Engineer: Which surface of the target, a CASTOR ACT domain-containing protein, does this minibinder cover?

The target sequence is MELKKLNLDLTVCKVANIQAIDLTKDFYFIGKTDEEISLVCKTEDTPSETTEREDGWRGFRIQGVLDFSLIGILSKISGILADHKIGIFAVSTFNTDYILVKSENFDRAMDVLSKEGYTVL

The starting binder is SNAFGFSLLRAEEEVDEDGNTLILALFRNKDDTYRVQAFFTPAGASEPTLPGFQYTQNLKDKSPAEQEAAVDEMIADAKEILELIREQLAAQ

Structure prediction before any mutation:
């Protein structure tokens, strides 16, 4: 099982409306509910006006699997990291999952997953 | 993704005349939470499935007819975001 590291510094934030987001950027994920609009983006791309902002995330994605096979994989990875007290933020896309951890935990997360038999690229 | 109890109900994929790939998918879990995901992949992009948008709404307190109308509105909202992305990129 291959995991691909993202060479990105990421921010998780909230905005009051979609118009605060520059939609021309090349990497972001917008999550909307009835109560809030969240944004995952590169830290350098963070909107100037946010209602909440948390910098210091890094991430990786699951490589080479279809959406329907991902249920057990994400659950297993999150369980392994939880056992090592590493919290995650997951972004599920149509083709894969992106998994974020706080920057201070990233190298440890990659080491832990590598020791569990994942190929970290 | 069927992560966390969501089941895919339908998916649409379109490649437009400029070579952009637009994906829209509708999911539901057993407590009547609906999720629409939309993804815009510009022509020639090297990374899969981003930028992306997701709208999630719990509709358990709605009648079946009200749920259908709310889902239609969620889908329309997601399609509007895809069109905004296309328009803004074309303006560059």

Analyst: It covers an exposed strand edge, roughly Tyr28 to Lys32 of the target, and the surface on either side. The binder's fourth strand pairs with that edge through backbone hydrogen bonds. Its second and third strands meet target Phe94, while its helix lies against target Leu23 and Thr24. All structures here are predictions, and every effect on binding comes from a computed interface score rather than an experiment.

Engineer: Taking the start as the running best, what does the binder mutation Y55M do?

Analyst: Predicted affinity is far lower, so the start stays. Tyr55, on the binder's fourth strand, rests against target Lys32 and Thr33 and hydrogen bonds to Asp34. With methionine, the binder cannot be placed reliably. A flexible chain is probably a poor substitute for a broad, rigid ring here.

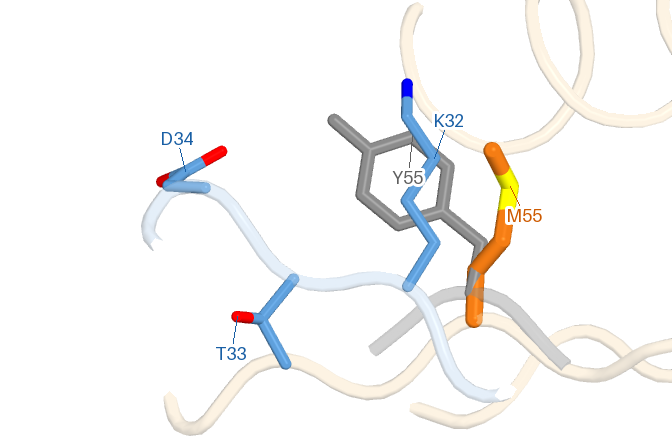
Y55M, with the old side chain in gray, the new one in orange, and target Lys32, Thr33 and Asp34 in blue. Each close-up shows one of several predicted models, with close polar atoms joined by dashes; a bond that most other predictions lack is treated as absent in the text.

Engineer: What about F53N, on the same strand?

Analyst: The calculation strongly disfavors it, and it is dropped. Binder Phe53 lies against target Ile30 and Lys32, whereas the asparagine design has no dependable bound structure. Isoleucine and the hydrocarbon stem of lysine offer a nonpolar surface, which a short polar amide would presumably cover poorly.

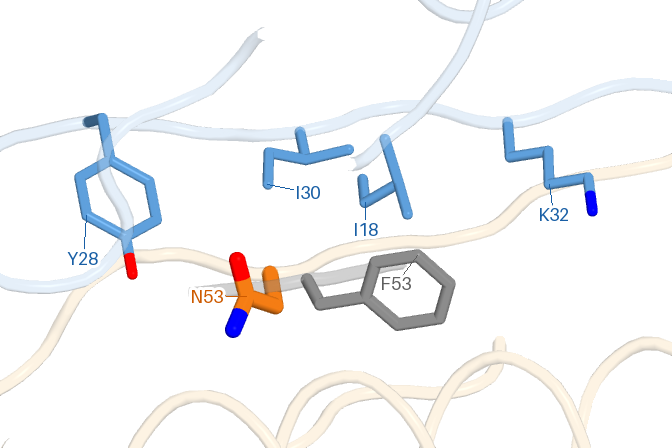
F53N, shown with target Ile18, Tyr28, Ile30 and Lys32.

Engineer: And leucine at that position, F53L?

Analyst: This design is far inferior by the score, leaving the running best unchanged. Again the prediction settles on no clear arrangement. Leucine is hydrophobic, so that property alone seems insufficient: covering target Ile30 and Lys32 may take the reach and flat face of an aromatic ring.

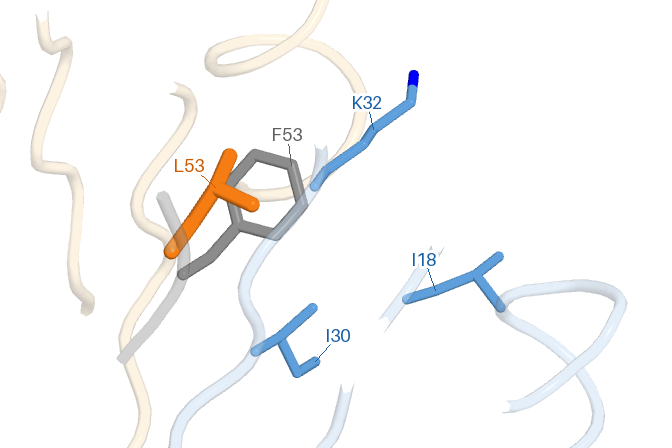
F53L beside target Ile18, Ile30 and Lys32.

Engineer: How does Q54M fare?

Analyst: The predicted effect is negative, so glutamine stays. Both residues touch target Phe29 from the binder's fourth strand, and both make backbone hydrogen bonds with target Ile30 and Lys32. Those unchanged contacts do not explain the loss, though a polar amide may suit the surroundings better than a thioether.

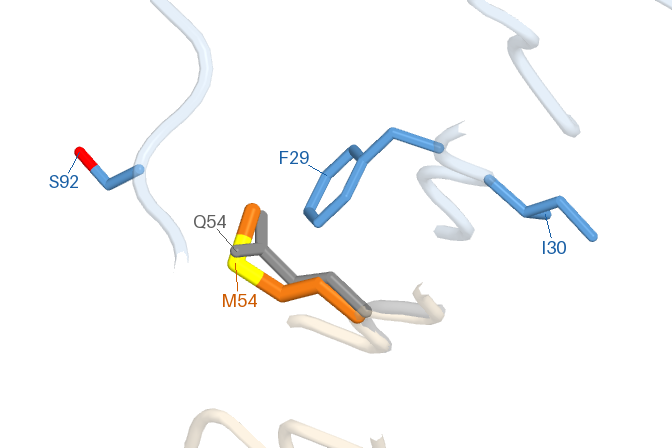
Q54M with target Phe29, Ile30 and Ser92.

Engineer: What happens with F39H, on the binder's third strand?

Analyst: Predicted affinity is about the same, and the mutation is not carried forward. Binder Phe39 contacts target Phe29, Thr93 and Phe94. Histidine gives up Phe29 but adds a hydrogen bond to the Phe94 backbone. Binder Gln37 also bonds to that backbone and reaches target Thr93, so the gains may offset the lost packing.

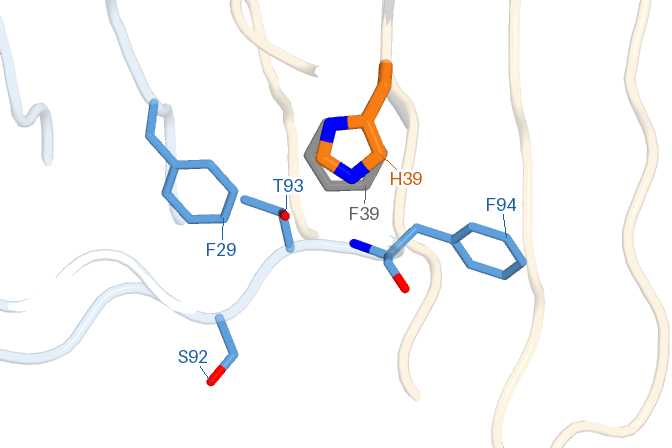
F39H among target Phe29, Ser92, Thr93 and Phe94.

Engineer: In the binder's helix, what does I85V do?

Analyst: The design is level with the running best by the score, so isoleucine remains. Valine is a carbon smaller but still touches target Leu23, and binder Gln37 gains a hydrogen bond to the backbone of target Phe94. Either branched hydrophobic residue appears adequate against this loop.

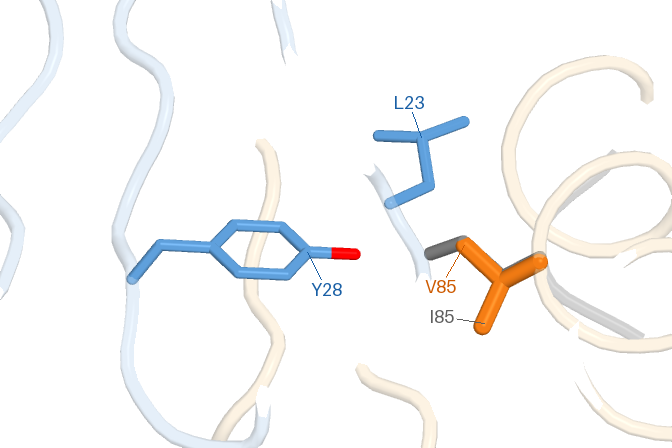
I85V near target Leu23 and Tyr28.

Engineer: Back on the fourth strand, how does Q54Y compare?

Analyst: Its predicted effect is strongly negative, and it is set aside. Tyrosine preserves glutamine's contact with target Phe29 and the strand pairing. It also presses against target Val91 and Ser92 and hydrogen bonds to the backbone of Ser92 and Thr93. These additions do not account for the result. Fitting in a bulky ring may carry a cost that outweighs them.

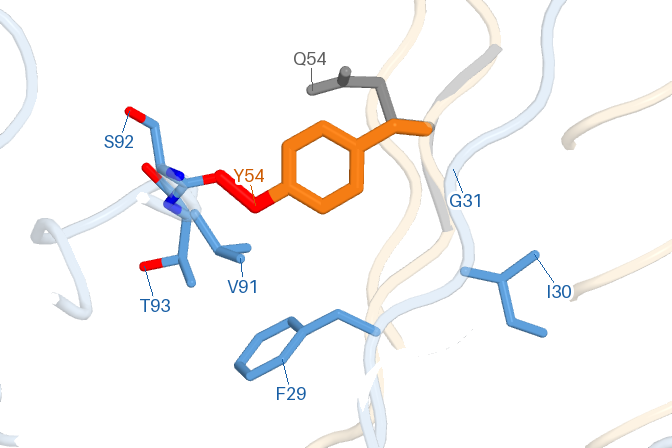
Q54Y with target Phe29, Ile30, Gly31, Val91, Ser92 and Thr93.

Engineer: What comes of L89M, near the end of the helix?

Analyst: The calculation has no real preference, and leucine is retained. Either side chain lies against target Thr24. Elsewhere, binder Leu8 meets target Phe94 and binder Gln37 engages target Thr93 and Phe94, while binder Ile81 loses touch with target Ile18. The position seems tolerant of another nonpolar chain of similar size.

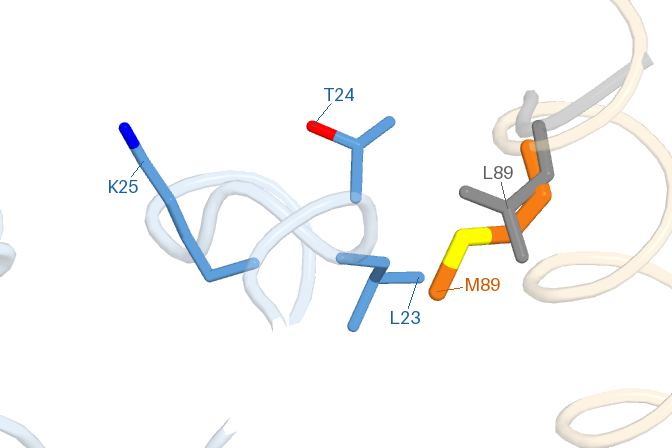
L89M alongside target Leu23, Thr24 and Lys25.

Engineer: What is the result for F53Y?

Analyst: Predicted affinity is higher, and this design becomes the running best. Tyrosine covers target Ile30 and Lys32 as phenylalanine does, which, given the asparagine and leucine results, suggests a need for an aromatic ring. Its hydroxyl shows no hydrogen bond to the target. The benefit may be indirect, since binder Leu8 and Phe27 now contact target Phe94, and binder Gln37 meets target Thr93.

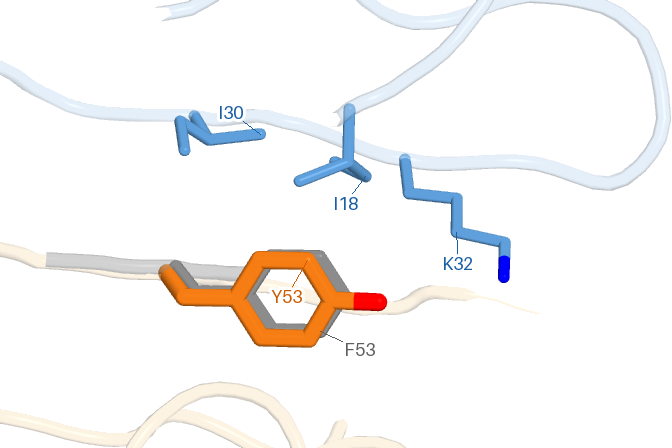
F53Y next to target Ile18, Ile30 and Lys32.

Engineer: With Tyr53 in place, what does D77L do?

Analyst: It is inferior by the score and is not kept. In the running best, Asp77 on the binder's helix forms a salt bridge with target Lys32. Leucine makes no lasting contact with the target, and binder Phe27 parts from target Phe94. Losing the charge pair is a likely cause.

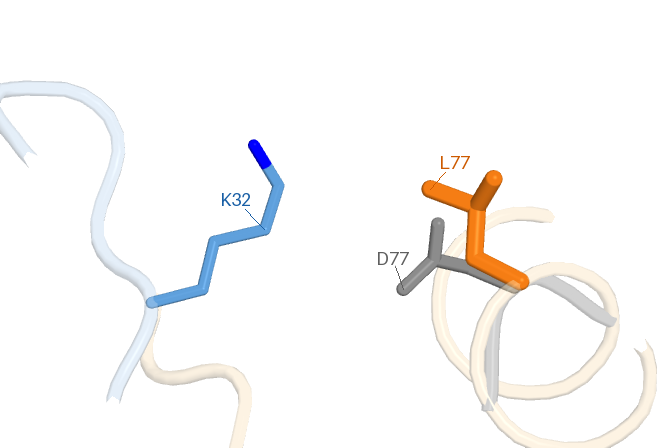
D77L, shown with target Lys32.

Engineer: And D77K?

Analyst: Predicted affinity is much lower, so aspartate stays. The salt bridge is no longer possible, and no trustworthy bound arrangement emerges. A positive charge near target Lys32 would plausibly add repulsion, which could explain why reversing the charge costs more than removing it.

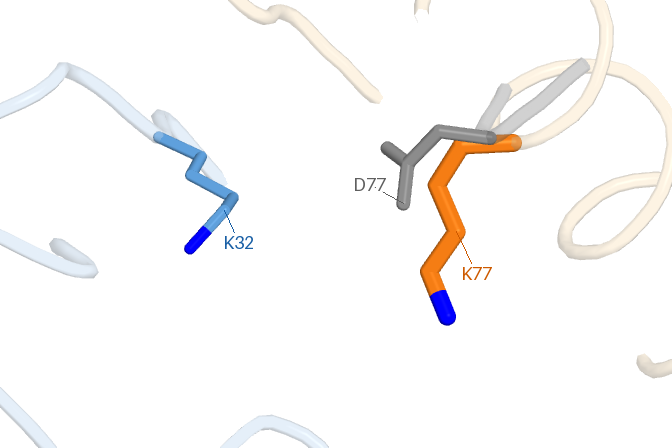
D77K, shown with target Lys32.

Engineer: How about P51A, early in the fourth strand?

Analyst: The calculation favors it, and it joins F53Y in the running best. Alanine keeps proline's contact with target Tyr28. Nearby, binder Thr49 and Leu50 gain hydrogen bonds to the backbone of target Asp26, and binder Pro48 reaches target Leu8. Proline's ring restricts the backbone, so removing it may let the neighboring residues extend the strand pairing.

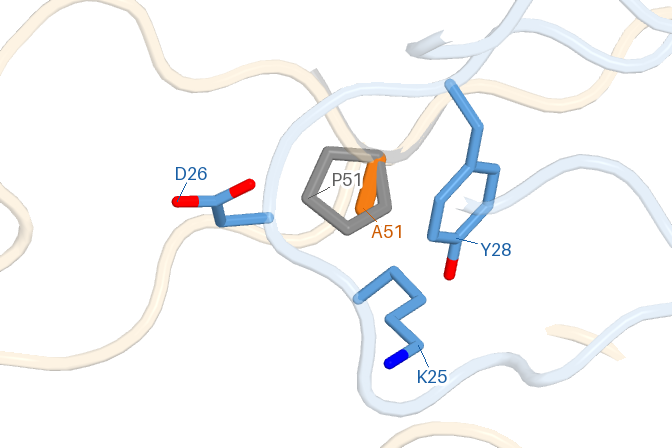
P51A with target Lys25, Asp26 and Tyr28.

Engineer: On that background, what does Y55F change?

Analyst: The predicted effect is neutral, and tyrosine remains. In the running best, binder Tyr55 touches target Lys32 and Thr33 without its earlier hydrogen bond to Asp34. Phenylalanine makes the same contacts, while binder Gln57 bonds to target Asp34. Taken with Y55M, this suggests that the ring matters and the hydroxyl is dispensable.

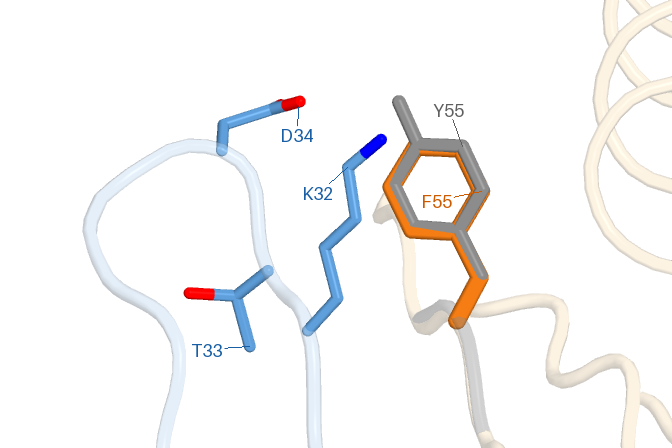
Y55F beside target Lys32, Thr33 and Asp34.

Engineer: What about P48E, in the loop before that strand?

Analyst: Predicted affinity hardly moves, so the running best stands. Binder Pro48 sits against target Leu8 and Phe27, whereas glutamate forms a salt bridge with target Arg61. Binder Thr49 loses its bond to target Asp26, and binder Leu50 its contact with target Phe29. The new charge pair appears only to balance what is surrendered.

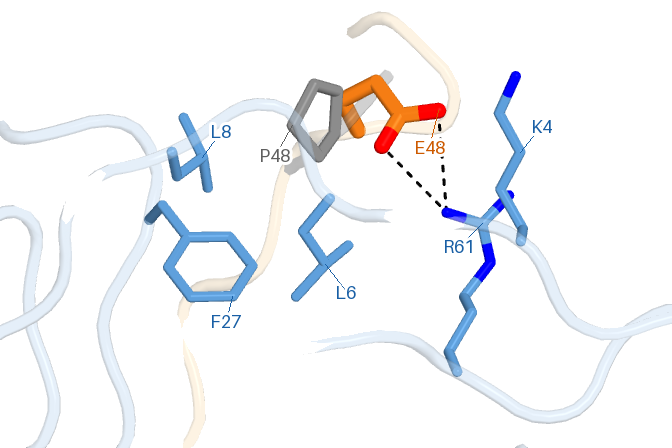
P48E among target Lys4, Leu6, Leu8, Phe27 and Arg61.

Engineer: How does T56S compare?

Analyst: It is roughly equal by the score, and threonine is kept. Either residue pairs with target Lys32 through the backbone of the binder's fourth strand. Because that is a main-chain interaction, threonine's extra methyl group probably contributes little.

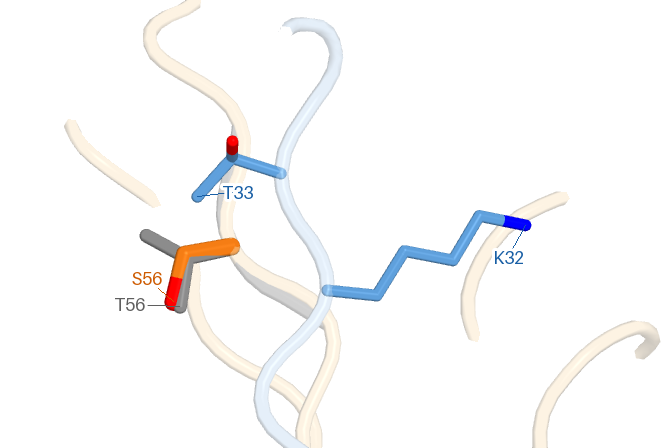
T56S near target Lys32 and Thr33.

Engineer: What does A51N do?

Analyst: The calculation neither favors nor disfavors it, so alanine stays. Asparagine still touches target Tyr28 and adds hydrogen bonds to it and to the backbone of target Lys25. Binder Phe4 also meets target Leu74. The new bonds may merely repay the cost of taking water away from the amide. Alanine and asparagine both lack proline's constraint, which may be what counts here.

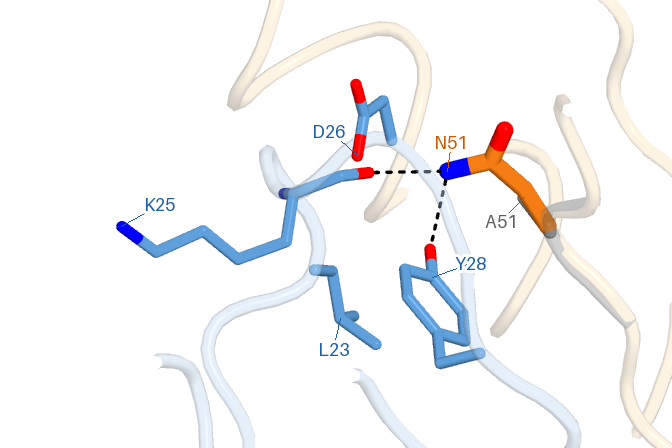
A51N with target Leu23, Lys25, Asp26 and Tyr28.

Engineer: Which design ranks highest overall?

Analyst: The one carrying F53Y and P51A. It is far superior to the start by the score, and its interface is predicted with confidence.

Its sequence is SNAFGFSLLRAEEEVDEDGNTLILALFRNKDDTYRVQAFFTPAGASEPTLAGYQYTQNLKDKSPAEQEAAVDEMIADAKEILELIREQLAAQ

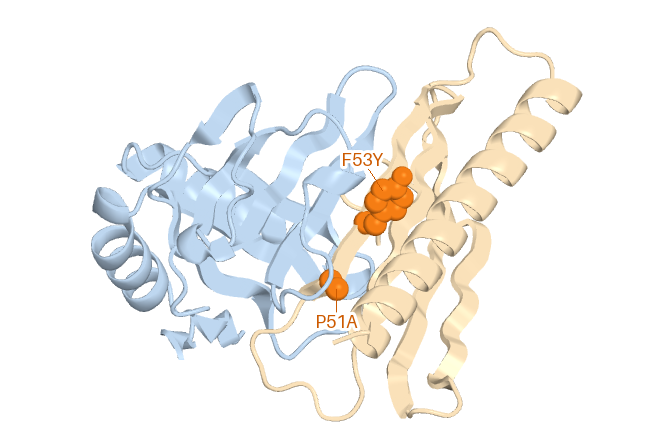
The whole complex, with the target in pale blue, the binder in pale orange, and the side chains changed by F53Y and P51A as orange spheres.

Engineer: What does this target want from a binder?

Analyst: The predictions favor a strand, binder positions 50 to 56, that pairs with the target backbone from Asp26 to Lys32. Along it they prefer aromatic rings over target Ile30, Lys32 and Thr33: tyrosine at 53, and tyrosine or phenylalanine at 55. They also favor glutamine at 54, alanine or asparagine at 51, and an acidic residue at helix position 77 facing target Lys32.

Around that strand, the modelled interface is largely nonpolar. Binder Leu50 sits among the target's aromatic residues, binder Leu8, Ile23, Phe27 and Phe39 gather around target Phe94, and the helix covers target Leu23 and Thr24. Binder positions 39, 48, 56, 85 and 89 each tolerate the replacement tried.

The calculation argues against nonaromatic residues at 53 or 55, methionine or tyrosine at 54, proline at 51, and removing or reversing the charge at 77. Extra contacts alone are no assurance of higher predicted affinity.